An antibody Fv on the chemotaxis protein CheY

The target is the chemotaxis protein CheY from Thalassospira, and the binder is an antibody Fv made of a VH and a VL chain, each numbered sequentially from its first residue.

CheY: MVSIIDDDESVRSATASLLRSLGYNVRTFSEARSFLDHPERDDTTCIITDIQMPSMTGLELQQVLLAEHSQIPMIFVTGFPNEQSEKVVRRNGAKGFFAKPFQAQELIDCLEDILSRSD

Starting design: VH: EVQLVESGGGLVKPGGSLRLSCAASGFTFSDSWMNWVRQAPGKGLEWVGRIDLKSDGSPTDYAAPVKGRFTISRDDSKNTLYLQMNSLKSEDTAVYYCTTILYDIGSGKAQQYWGQGTLVTVSS VL: QSVLTQPPSVSGAPGQRVTISCTGSSSNLGDGYLVYWYQQLPGTAPKLIIYGNNRRASGVPDRFSASKSGPSASLAITGLQAEDEADYYCQSHNWLKPDESVFGTGTKVTVL

Predicted starting complex, target first:
């Protein structure tokens, strides 16, 4: 299961469509707390999250999951890319960092690399 | 083993109605979007429509020739996809397939699964 | 209602390379679209060969390859074999604005 977390309905829907069209099982969330509280969240093999979201940011979500010793790979997307944000999330174990609008091929390649290594 | 089995095809007069079913097994049906594709005898493939997950409100999309006449629904408790066809026309005569694409983590590749098809004939 | 144009037929001798074009417009095969390729043997359901523009489906040999450029896509079959004689269809899907998917007109591949 790939979990997509983004408060922008348009981006959330398009990202889900992209992955489902490639055969991935996808669950979507409009906020980070909804993901954390989901009863089947441990089905998740990869998280794709926005950074700037109301209530809990993608970075704050990453910190919560690190504190819980989660091993789930994370890919970050943002409309406001900067080198400092990328360094922080990558230092904390992020597997990908992409500016919006992202190139479909780059996201797909990143996700396939993540999932092929989990053998 | 992934399996899709269509049923409910048959002969119907123009203006009539018919409901097709697609029984699914071997994968988590509730996690999958589903498509209907048709093929008129001796002709090419034509996409009919799609239904997304119930968790997303089961949004549907349709090809222009069937929009307003066909309705796709799903029953996740029965692992069954439906196609309700109303106001049938002779140009709706085709074999109807249900289909889904599934990523296999083990191979790192996707595969698309199809039913055997069910024939709908619209003729007076 | 297909608007993706394919040649009606292509042919090649065993061992040769054939290509099948799939041509659309920015409104059905440009940016924001993914391309799929299907093989259909007579009397059978279609089989996915290529998904996501250029990715081979599970079990598809590497002599099948595909590319997409602008409103055009191409399937290539190298080392042509007798079992490759079939009908081939492209399909486009709008992932940015998920709505209608469109199949190509189909191409019959003949092995000489």
């Amino acid at each position: 299961m790939v979990s997509i977390i983004d408060d922008d309905e348009s981006v959330r829907s398009a990202t889900a469509s992209l992955l489902r069209s490639l055969g991935y099982n996808v669950r979507t969330f409009s906020e980070a707390r909804s993901f954390l509280d989901h009863p089947e969240r441990d089905d998740t093999t990869c998280i794709i999250t926005d950074i700037q979201m109301p209530s809990m940011t993608g970075l704050e979500l990453q910190q919560v999951l690190l504190a819980e010793h989660s091993q789930i790979p994370m890919i970050f997307v943002t409309g406001f890319p900067n080198e400092q944000s990328e360094k922080v999330v990558r230092r904390n174990g992020a597997k990908g960092f992409f500016a919006k609008p992202f190139q479909a091929q780059e996201l797909i390649d990143c996700l396939e690399d993540i999932l092929s290594r989990s053998d | 083993e992934v399996q899709l089995v269509e049923s409910g095809g048959g002969l119907v007069k123009p203006g009539g109605s018919l409901r097709l079913s697609c029984a699914a097994s071997g994968f988590t049906f509730s996690d999958s979007w589903m498509n209907w594709v048709r093929q008129a005898p001796g002709k090419g493939l034509e996409w009919v429509g799609r239904i997304d997950l119930k968790s997303d409100g089961s949004p549907t999309d349709y090809a222009a020739p069937v929009k307003g006449r066909f309705t796709i629904s799903r029953d996740d408790s029965k692992n069954t996809l439906y196609l309700q066809m109303n106001s049938l026309k002779s140009e709706d005569t085709a074999v109807y397939y249900c289909t889904t694409i599934l990523y296999d983590i083990g191979s790192g590749k996707a595969q698309q699964y199809w039913g055997q098809g069910t024939l709908v004939t619209v003729s007076s | 209602q297909s608007v993706l144009t394919q040649p009606p037929s292509v042919s090649g001798a065993p061992g040769q390379r054939v290509t099948i074009s799939c041509t659309g417009s920015s409104s059905n095969l440009g940016d924001g679209y993914l391309v799929y390729w299907y093989q259909q043997l007579p009397g059978t359901a279609p089989k996915l060969i290529i998904y996501g523009n250029n990715r081979r489906a599970s079990g598809v040999p590497d002599r099948f390859s595909a590319s997409k450029s602008g409103p055009s896509a191409s399937l290539a079959i190298t080392g042509l074999q007798a079992e490759d004689e079939a009908d081939y269809y492209c399909q486009s899907h709008n992932w940015l604005k998920p709505d209608e998917s469109v199949f190509g007109t189909g191409t019959k591949v003949t092995v000489l």

Every structure and every outcome described here is computed from modelled complexes of CheY and the antibody; none has been measured.

The first mutant carries one substitution in CDR-L2, R55Q in VL. In the starting design, VL Arg55 forms salt bridges with CheY Asp109 and Glu112 and packs against Ile108 and Glu112. The mutant ranks worse, so Arg55 stays. Gln55 keeps only marginal contact with CheY Gln105 and Glu112. Glutamine is polar but uncharged, so the likely cost is the loss of a positive charge facing two acidic residues.

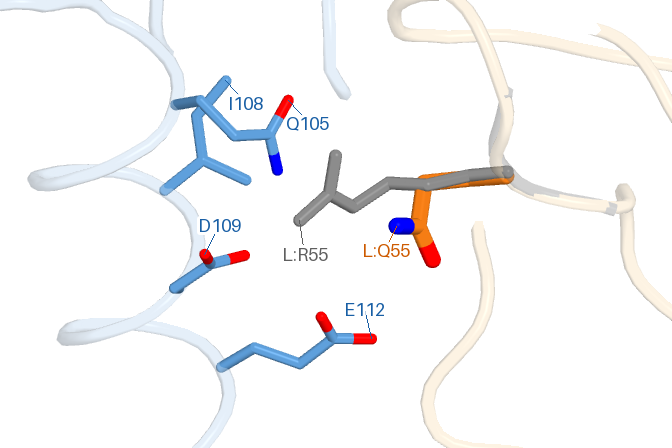
VL R55Q in close-up, with the old side chain gray, the new one orange, and CheY Gln105, Ile108, Asp109 and Glu112 blue. The close-ups each come from a single predicted structure, whose polar contacts are dashed; the text follows the consensus of the predictions, so the two can differ.

In CDR-H2, VH Asp56 makes a salt bridge with CheY Arg20 and a hydrogen bond to Thr28. The next mutant is D56N alone. It is much less likely to bind, by the model, and the working design is unchanged. The antibody is no longer placed with confidence, so Asn56 has no dependable contacts to describe. Asparagine is close to aspartate in size but has no charge, which suggests that the negative charge opposite Arg20 matters here.

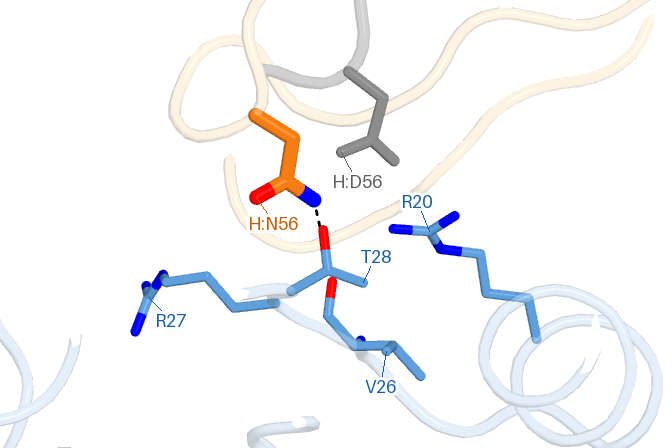
VH D56N beside CheY Arg20, Val26, Arg27 and Thr28.

Three VH substitutions come together in the next mutant: W33S, D56K and Y103L. Trp33 packs on CheY Arg20 and Ser21 and hydrogen-bonds to the backbone of Arg20; Asp56 pairs with Arg20 and Thr28; Tyr103 packs on Gly23 and Tyr24 and shares a backbone-backbone hydrogen bond with Gly23. The predicted effect is strongly negative, and none of the three is kept. The model offers no reliable placement. Lysine at 56 would set positive charge against Arg20, a plausible contributor, but the three effects cannot be separated.

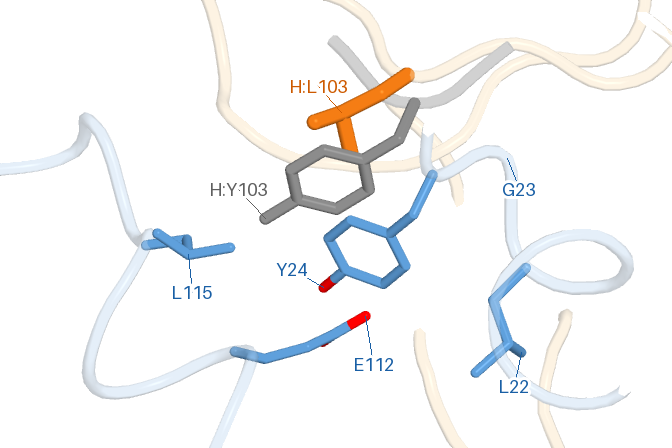
VH Y103L near CheY Leu22, Gly23, Tyr24, Glu112 and Leu115.

VH Gly108, in CDR-H3, has no steady contact with CheY. The substitution G108H is tried by itself. This mutant ranks better and becomes the working design. His108 packs on CheY Ser116 and hydrogen-bonds to Asp119. The probable reason is that glycine has no side chain to offer, whereas histidine brings a polar ring to the edge of the site.

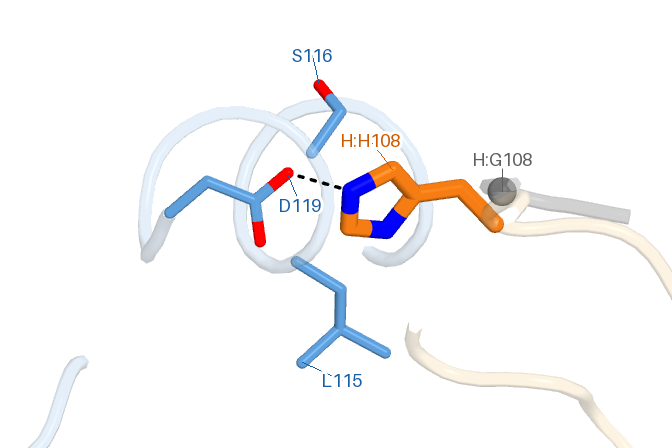
VH G108H with CheY Leu115, Ser116 and Asp119.

The next mutant combines D52N and D56E in VH with W95Y in VL. Asp52 and Asp56 both form salt bridges with CheY Arg20, and Asp56 also hydrogen-bonds to Thr28; VL Trp95 packs on Ala14, Leu18, Phe102 and Ala104. By the model, binding is about as likely as before, and the working design stands. Glu56 keeps both of the old contacts, Asn52 hydrogen-bonds to Arg20, and Tyr95 packs on Ser17, Leu18 and Ala104, while VH Trp33 loses its hydrogen bond to Arg20. Glutamate retains the negative charge, which may be why position 56 accepts it.

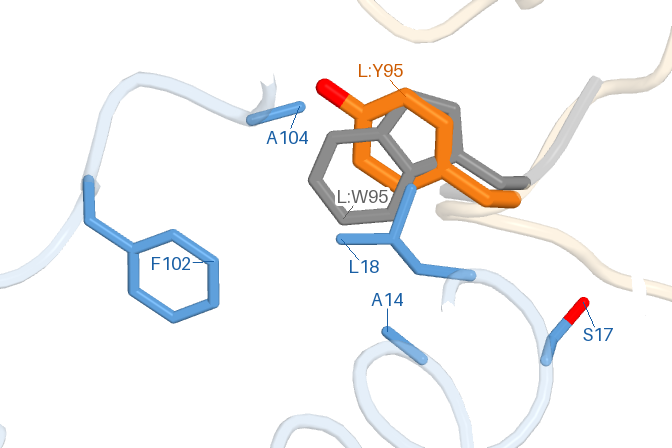
VL W95Y against CheY Ala14, Ser17, Leu18, Phe102 and Ala104.

A lone substitution in CDR-H3 follows, I101L in VH. Ile101 packs on CheY Ser21, Leu22 and Gly23. The mutant ranks level with the working design, which is kept. Leu101 still packs on Leu22 and Gly23. Elsewhere, VL His93 and Trp95 gain hydrogen bonds to Ser21 and Ser17, while VH Trp33, Asp52 and Asp56 each lose a polar contact. Leucine and isoleucine are similar in size and greasiness, which fits the flat result.

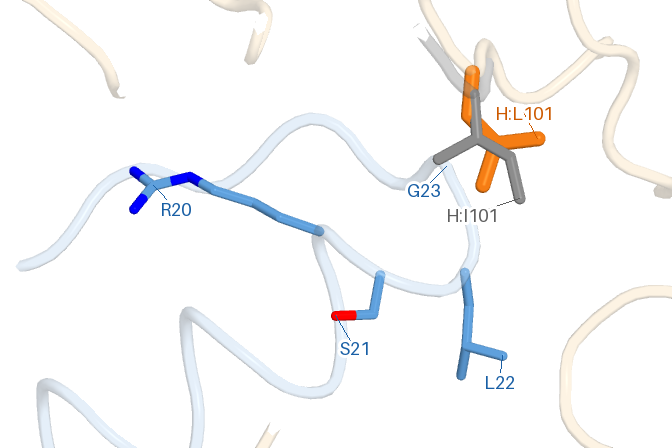
VH I101L with CheY Arg20, Ser21, Leu22 and Gly23.

Now D56L, I101R and Y103D are made together in VH. They replace the acid that engages CheY Arg20 and Thr28, the aliphatic side chain on Ser21, Leu22 and Gly23, and the tyrosine on Gly23 and Tyr24. This mutant ranks far lower and is dropped. Its position on CheY cannot be modelled with confidence. Losing the charge at 56 and placing a charged side chain near Leu22 could both hurt, though no share can be assigned.

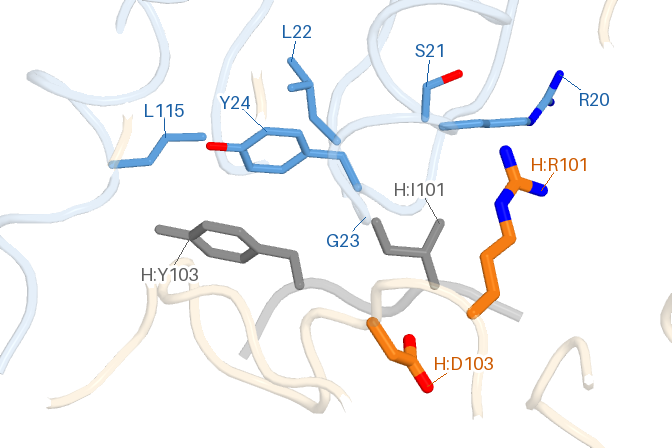
VH I101R and Y103D near CheY Arg20, Ser21, Leu22, Gly23, Tyr24 and Leu115.

The next VH set is D31E, D52N and L53Y. Asp31 lies only at the fringe of CheY Met1 and Asn25, Asp52 forms a salt bridge with Arg20, and Leu53 packs on Arg20. Together they are expected to hurt, and the working design remains. Tyr53 keeps the packing and adds a hydrogen bond to the backbone of Tyr24, but Asn52 now only grazes Arg20, and Trp33 loses its hydrogen bond there. Weaker polar contact with Arg20 may outweigh the gain; the set does not show which substitution is responsible.

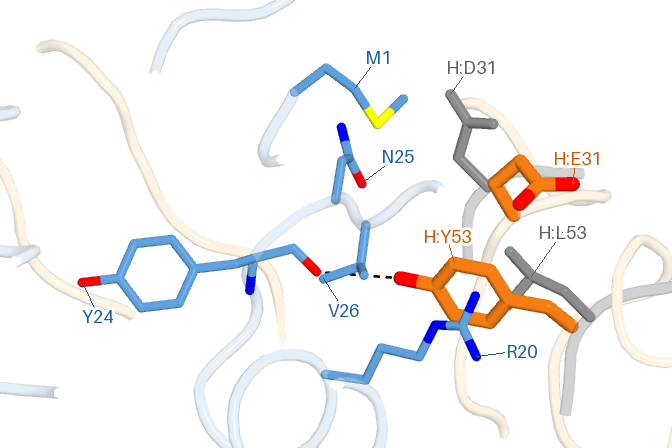
VH L53Y and D31E around CheY Met1, Arg20, Tyr24, Asn25 and Val26.

Another mutant joins L53I and H108G in VH to R55K in VL. Leu53 packs on CheY Arg20, His108 touches Ser116 and Asp119, and VL Arg55 pairs with Asp109 and Glu112. The predicted effect is neutral, so nothing is carried forward. Ile53 still packs on Arg20, Gly108 is left with marginal contact, and Lys55 preserves both salt bridges. Lysine keeps the positive charge that glutamine lacked, a likely reason that it is tolerated.

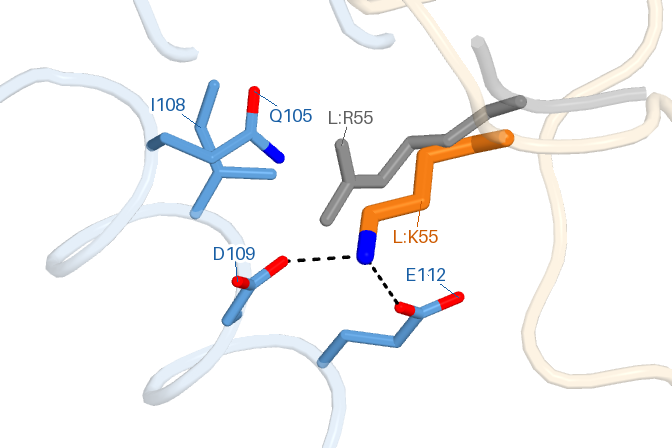
VL R55K facing CheY Gln105, Ile108, Asp109 and Glu112.

W33D and I101A in VH are next combined with Y51L in VL. Trp33 packs on CheY Ser17, Arg20 and Ser21, Ile101 on Ser21, Leu22 and Gly23, and VL Tyr51 on Leu22. The mutant is far less likely to bind, by the model, and is set aside. No trustworthy contacts remain. Two of the changes shrink side chains that cover the surface, so lost packing is a reasonable suspect, but the blame cannot be divided.

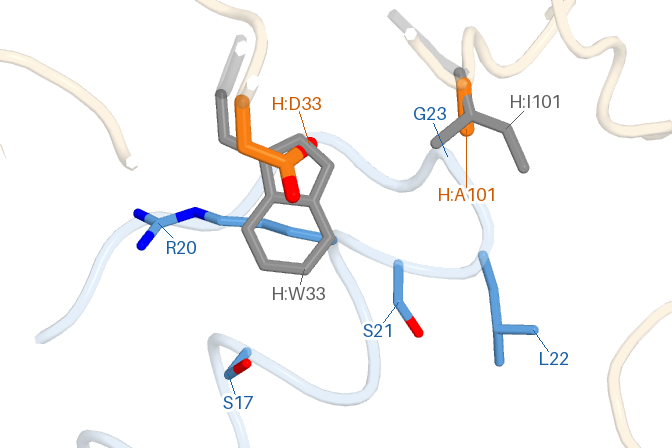
VH I101A and W33D with CheY Ser17, Arg20, Ser21, Leu22 and Gly23.

The following mutant has D31Y in VH with L34Y and D99K in VL. Asp31 is at the fringe of CheY Met1 and Asn25, VL Leu34 packs on Leu18 and Leu22, and VL Asp99 hydrogen-bonds to Ser17. It ranks worse, leaving the working design in place. Yet Tyr31 packs on Met1 and Asn25, Tyr34 covers the same leucines, and Lys99 reaches Ser13 and Ser17. Only the hydrogen bond from VH His108 to Asp119 disappears, and these contacts do not clearly explain the decline.

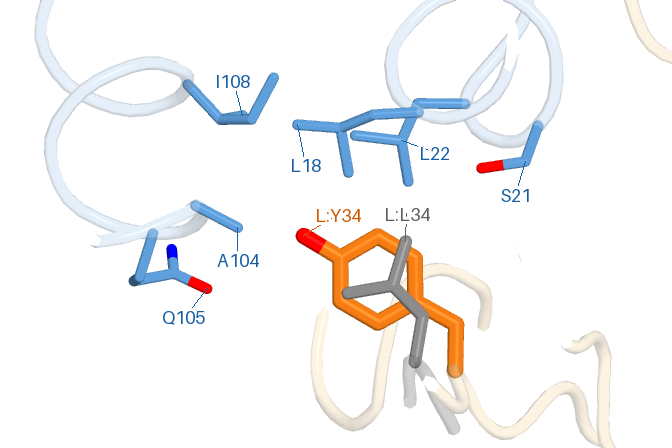
VL L34Y near CheY Leu18, Ser21, Leu22, Ala104, Gln105 and Ile108.

D52S and A110F in VH are then paired with R55G in VL. Asp52 forms a salt bridge with CheY Arg20, Ala110 scarcely meets Leu22, and VL Arg55 holds Asp109 and Glu112. The combination is expected to hurt badly and is rejected. The model finds no dependable arrangement. Two charged partners vanish at once, which may well contribute, as may the bulk of phenylalanine at 110.

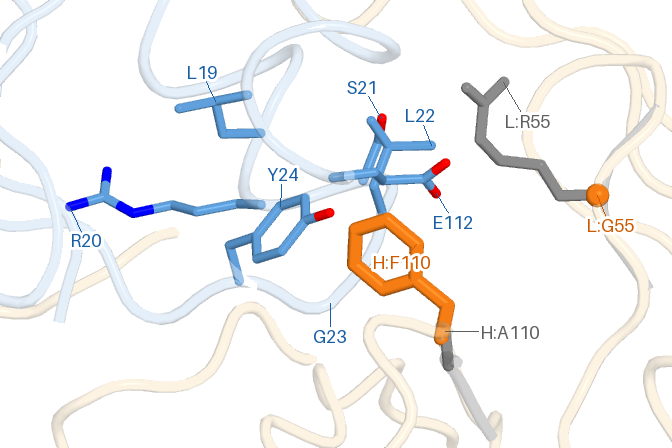
VL R55G and VH A110F, laid onto the earlier design's pose, with CheY Leu19, Arg20, Ser21, Leu22, Gly23, Tyr24 and Glu112.

Next come S32M and D56Y in VH with L34Y in VL. Ser32 only brushes CheY Asn25, Asp56 engages Arg20 and Thr28, and VL Leu34 packs on Leu18 and Leu22. The mutant ranks far worse, and the working design holds. Again the antibody is not confidently placed. Tyrosine at 56 cannot supply the acid's charge, which is the likeliest single problem, though not an isolated one.

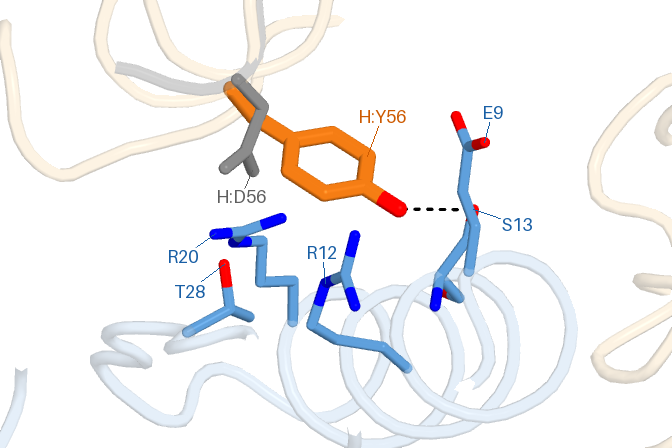
VH D56Y beside CheY Glu9, Arg12, Ser13, Arg20 and Thr28.

Three VH substitutions, D56E, I101L and A110S, make up the next mutant. Asp56 contacts CheY Arg20 and Thr28, Ile101 packs on Ser21, Leu22 and Gly23, and Ala110 hardly reaches Leu22. The predicted effect is positive, and all three join the working design. Glu56 keeps the salt bridge but not the Thr28 contact, Leu101 packs on Leu22 and Gly23, and Ser110 hydrogen-bonds to the backbone of Leu22. VL His93 and Trp95 again gain hydrogen bonds to Ser21 and Ser17, while Trp33 and Asp52 lose polar contacts with Arg20. Since I101L alone changed little, the polar group at 110 may help, but D56E or the combination could also be responsible.

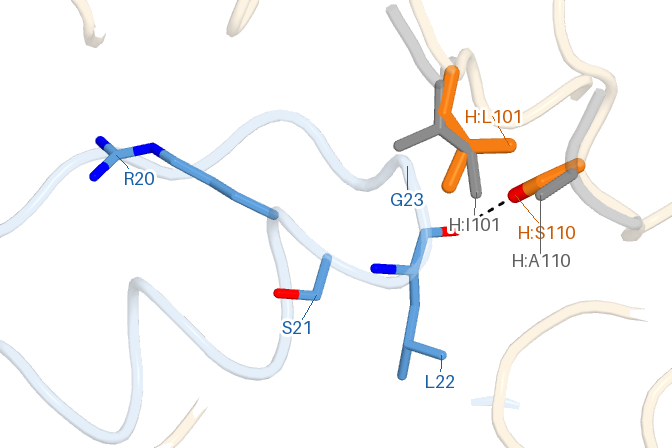
VH I101L and A110S with CheY Arg20, Ser21, Leu22 and Gly23.

The next mutant places S32K in VH alongside W95Y and P98H in VL. Ser32 has no steady contact; VL Trp95 packs on CheY Ala14, Leu18 and Ala104 and makes a backbone hydrogen bond to Ser17; VL Pro98 lies at the margin of Ser17. This mutant ranks higher, and its substitutions are adopted. Lys32 hydrogen-bonds to Asn25 and to the backbone of Gly23. Tyr95 keeps the Ser17 bond and Leu18 packing, and His98 makes no steady contact. Lysine's longer polar reach is the likeliest source of the gain, though it was not tested alone.

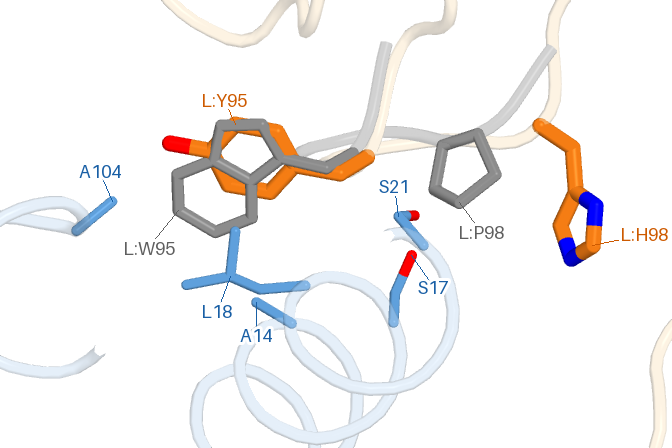
VL W95Y and P98H near CheY Ala14, Ser17, Leu18, Ser21 and Ala104.

That mutant is the overall best, and the model ranks it far above the starting design.

Final design: VH: EVQLVESGGGLVKPGGSLRLSCAASGFTFSDKWMNWVRQAPGKGLEWVGRIDLKSEGSPTDYAAPVKGRFTISRDDSKNTLYLQMNSLKSEDTAVYYCTTLLYDIGSHKSQQYWGQGTLVTVSS VL: QSVLTQPPSVSGAPGQRVTISCTGSSSNLGDGYLVYWYQQLPGTAPKLIIYGNNRRASGVPDRFSASKSGPSASLAITGLQAEDEADYYCQSHNYLKHDESVFGTGTKVTVL

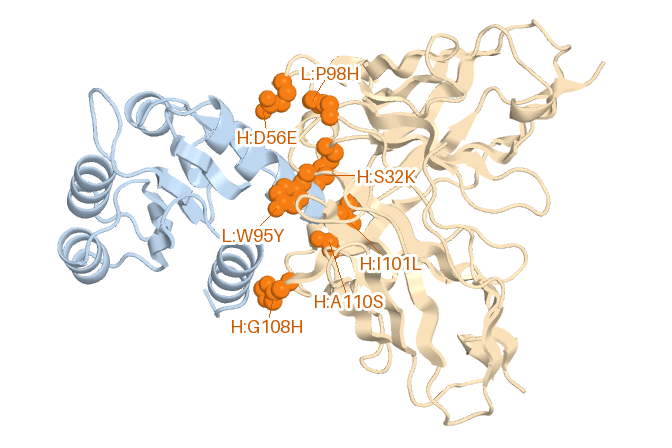
The whole final complex, with CheY pale blue, the antibody pale orange, and the side chains that differ from the start shown as orange spheres.

For this face of CheY, the predictions favor matching charge first. VH position 56 needs an acid opposite Arg20: asparagine alone fails, glutamate is accepted in company, and lysine, leucine and tyrosine appear only in failing sets. VL position 55 needs a positive charge for Asp109 and Glu112; arginine serves, lysine seems tolerated, and glutamine is worse. VH position 101 suits a medium aliphatic side chain over Leu22 and Gly23, either isoleucine or leucine. At the rim, histidine at VH 108 helps by itself, although a later set without it ranked level. Lysine at VH 32 and serine at VH 110 look promising for their polar contacts, but their gains came with other changes. VL position 95 accepts tryptophan or tyrosine. Keeping VH Trp33 and Tyr103 is prudent, since their replacements occur only in sets that failed badly, without proof that either was the cause. Above all, avoid removing the charges that meet Arg20, Asp109 and Glu112, and do not assume that an added contact will improve predicted binding.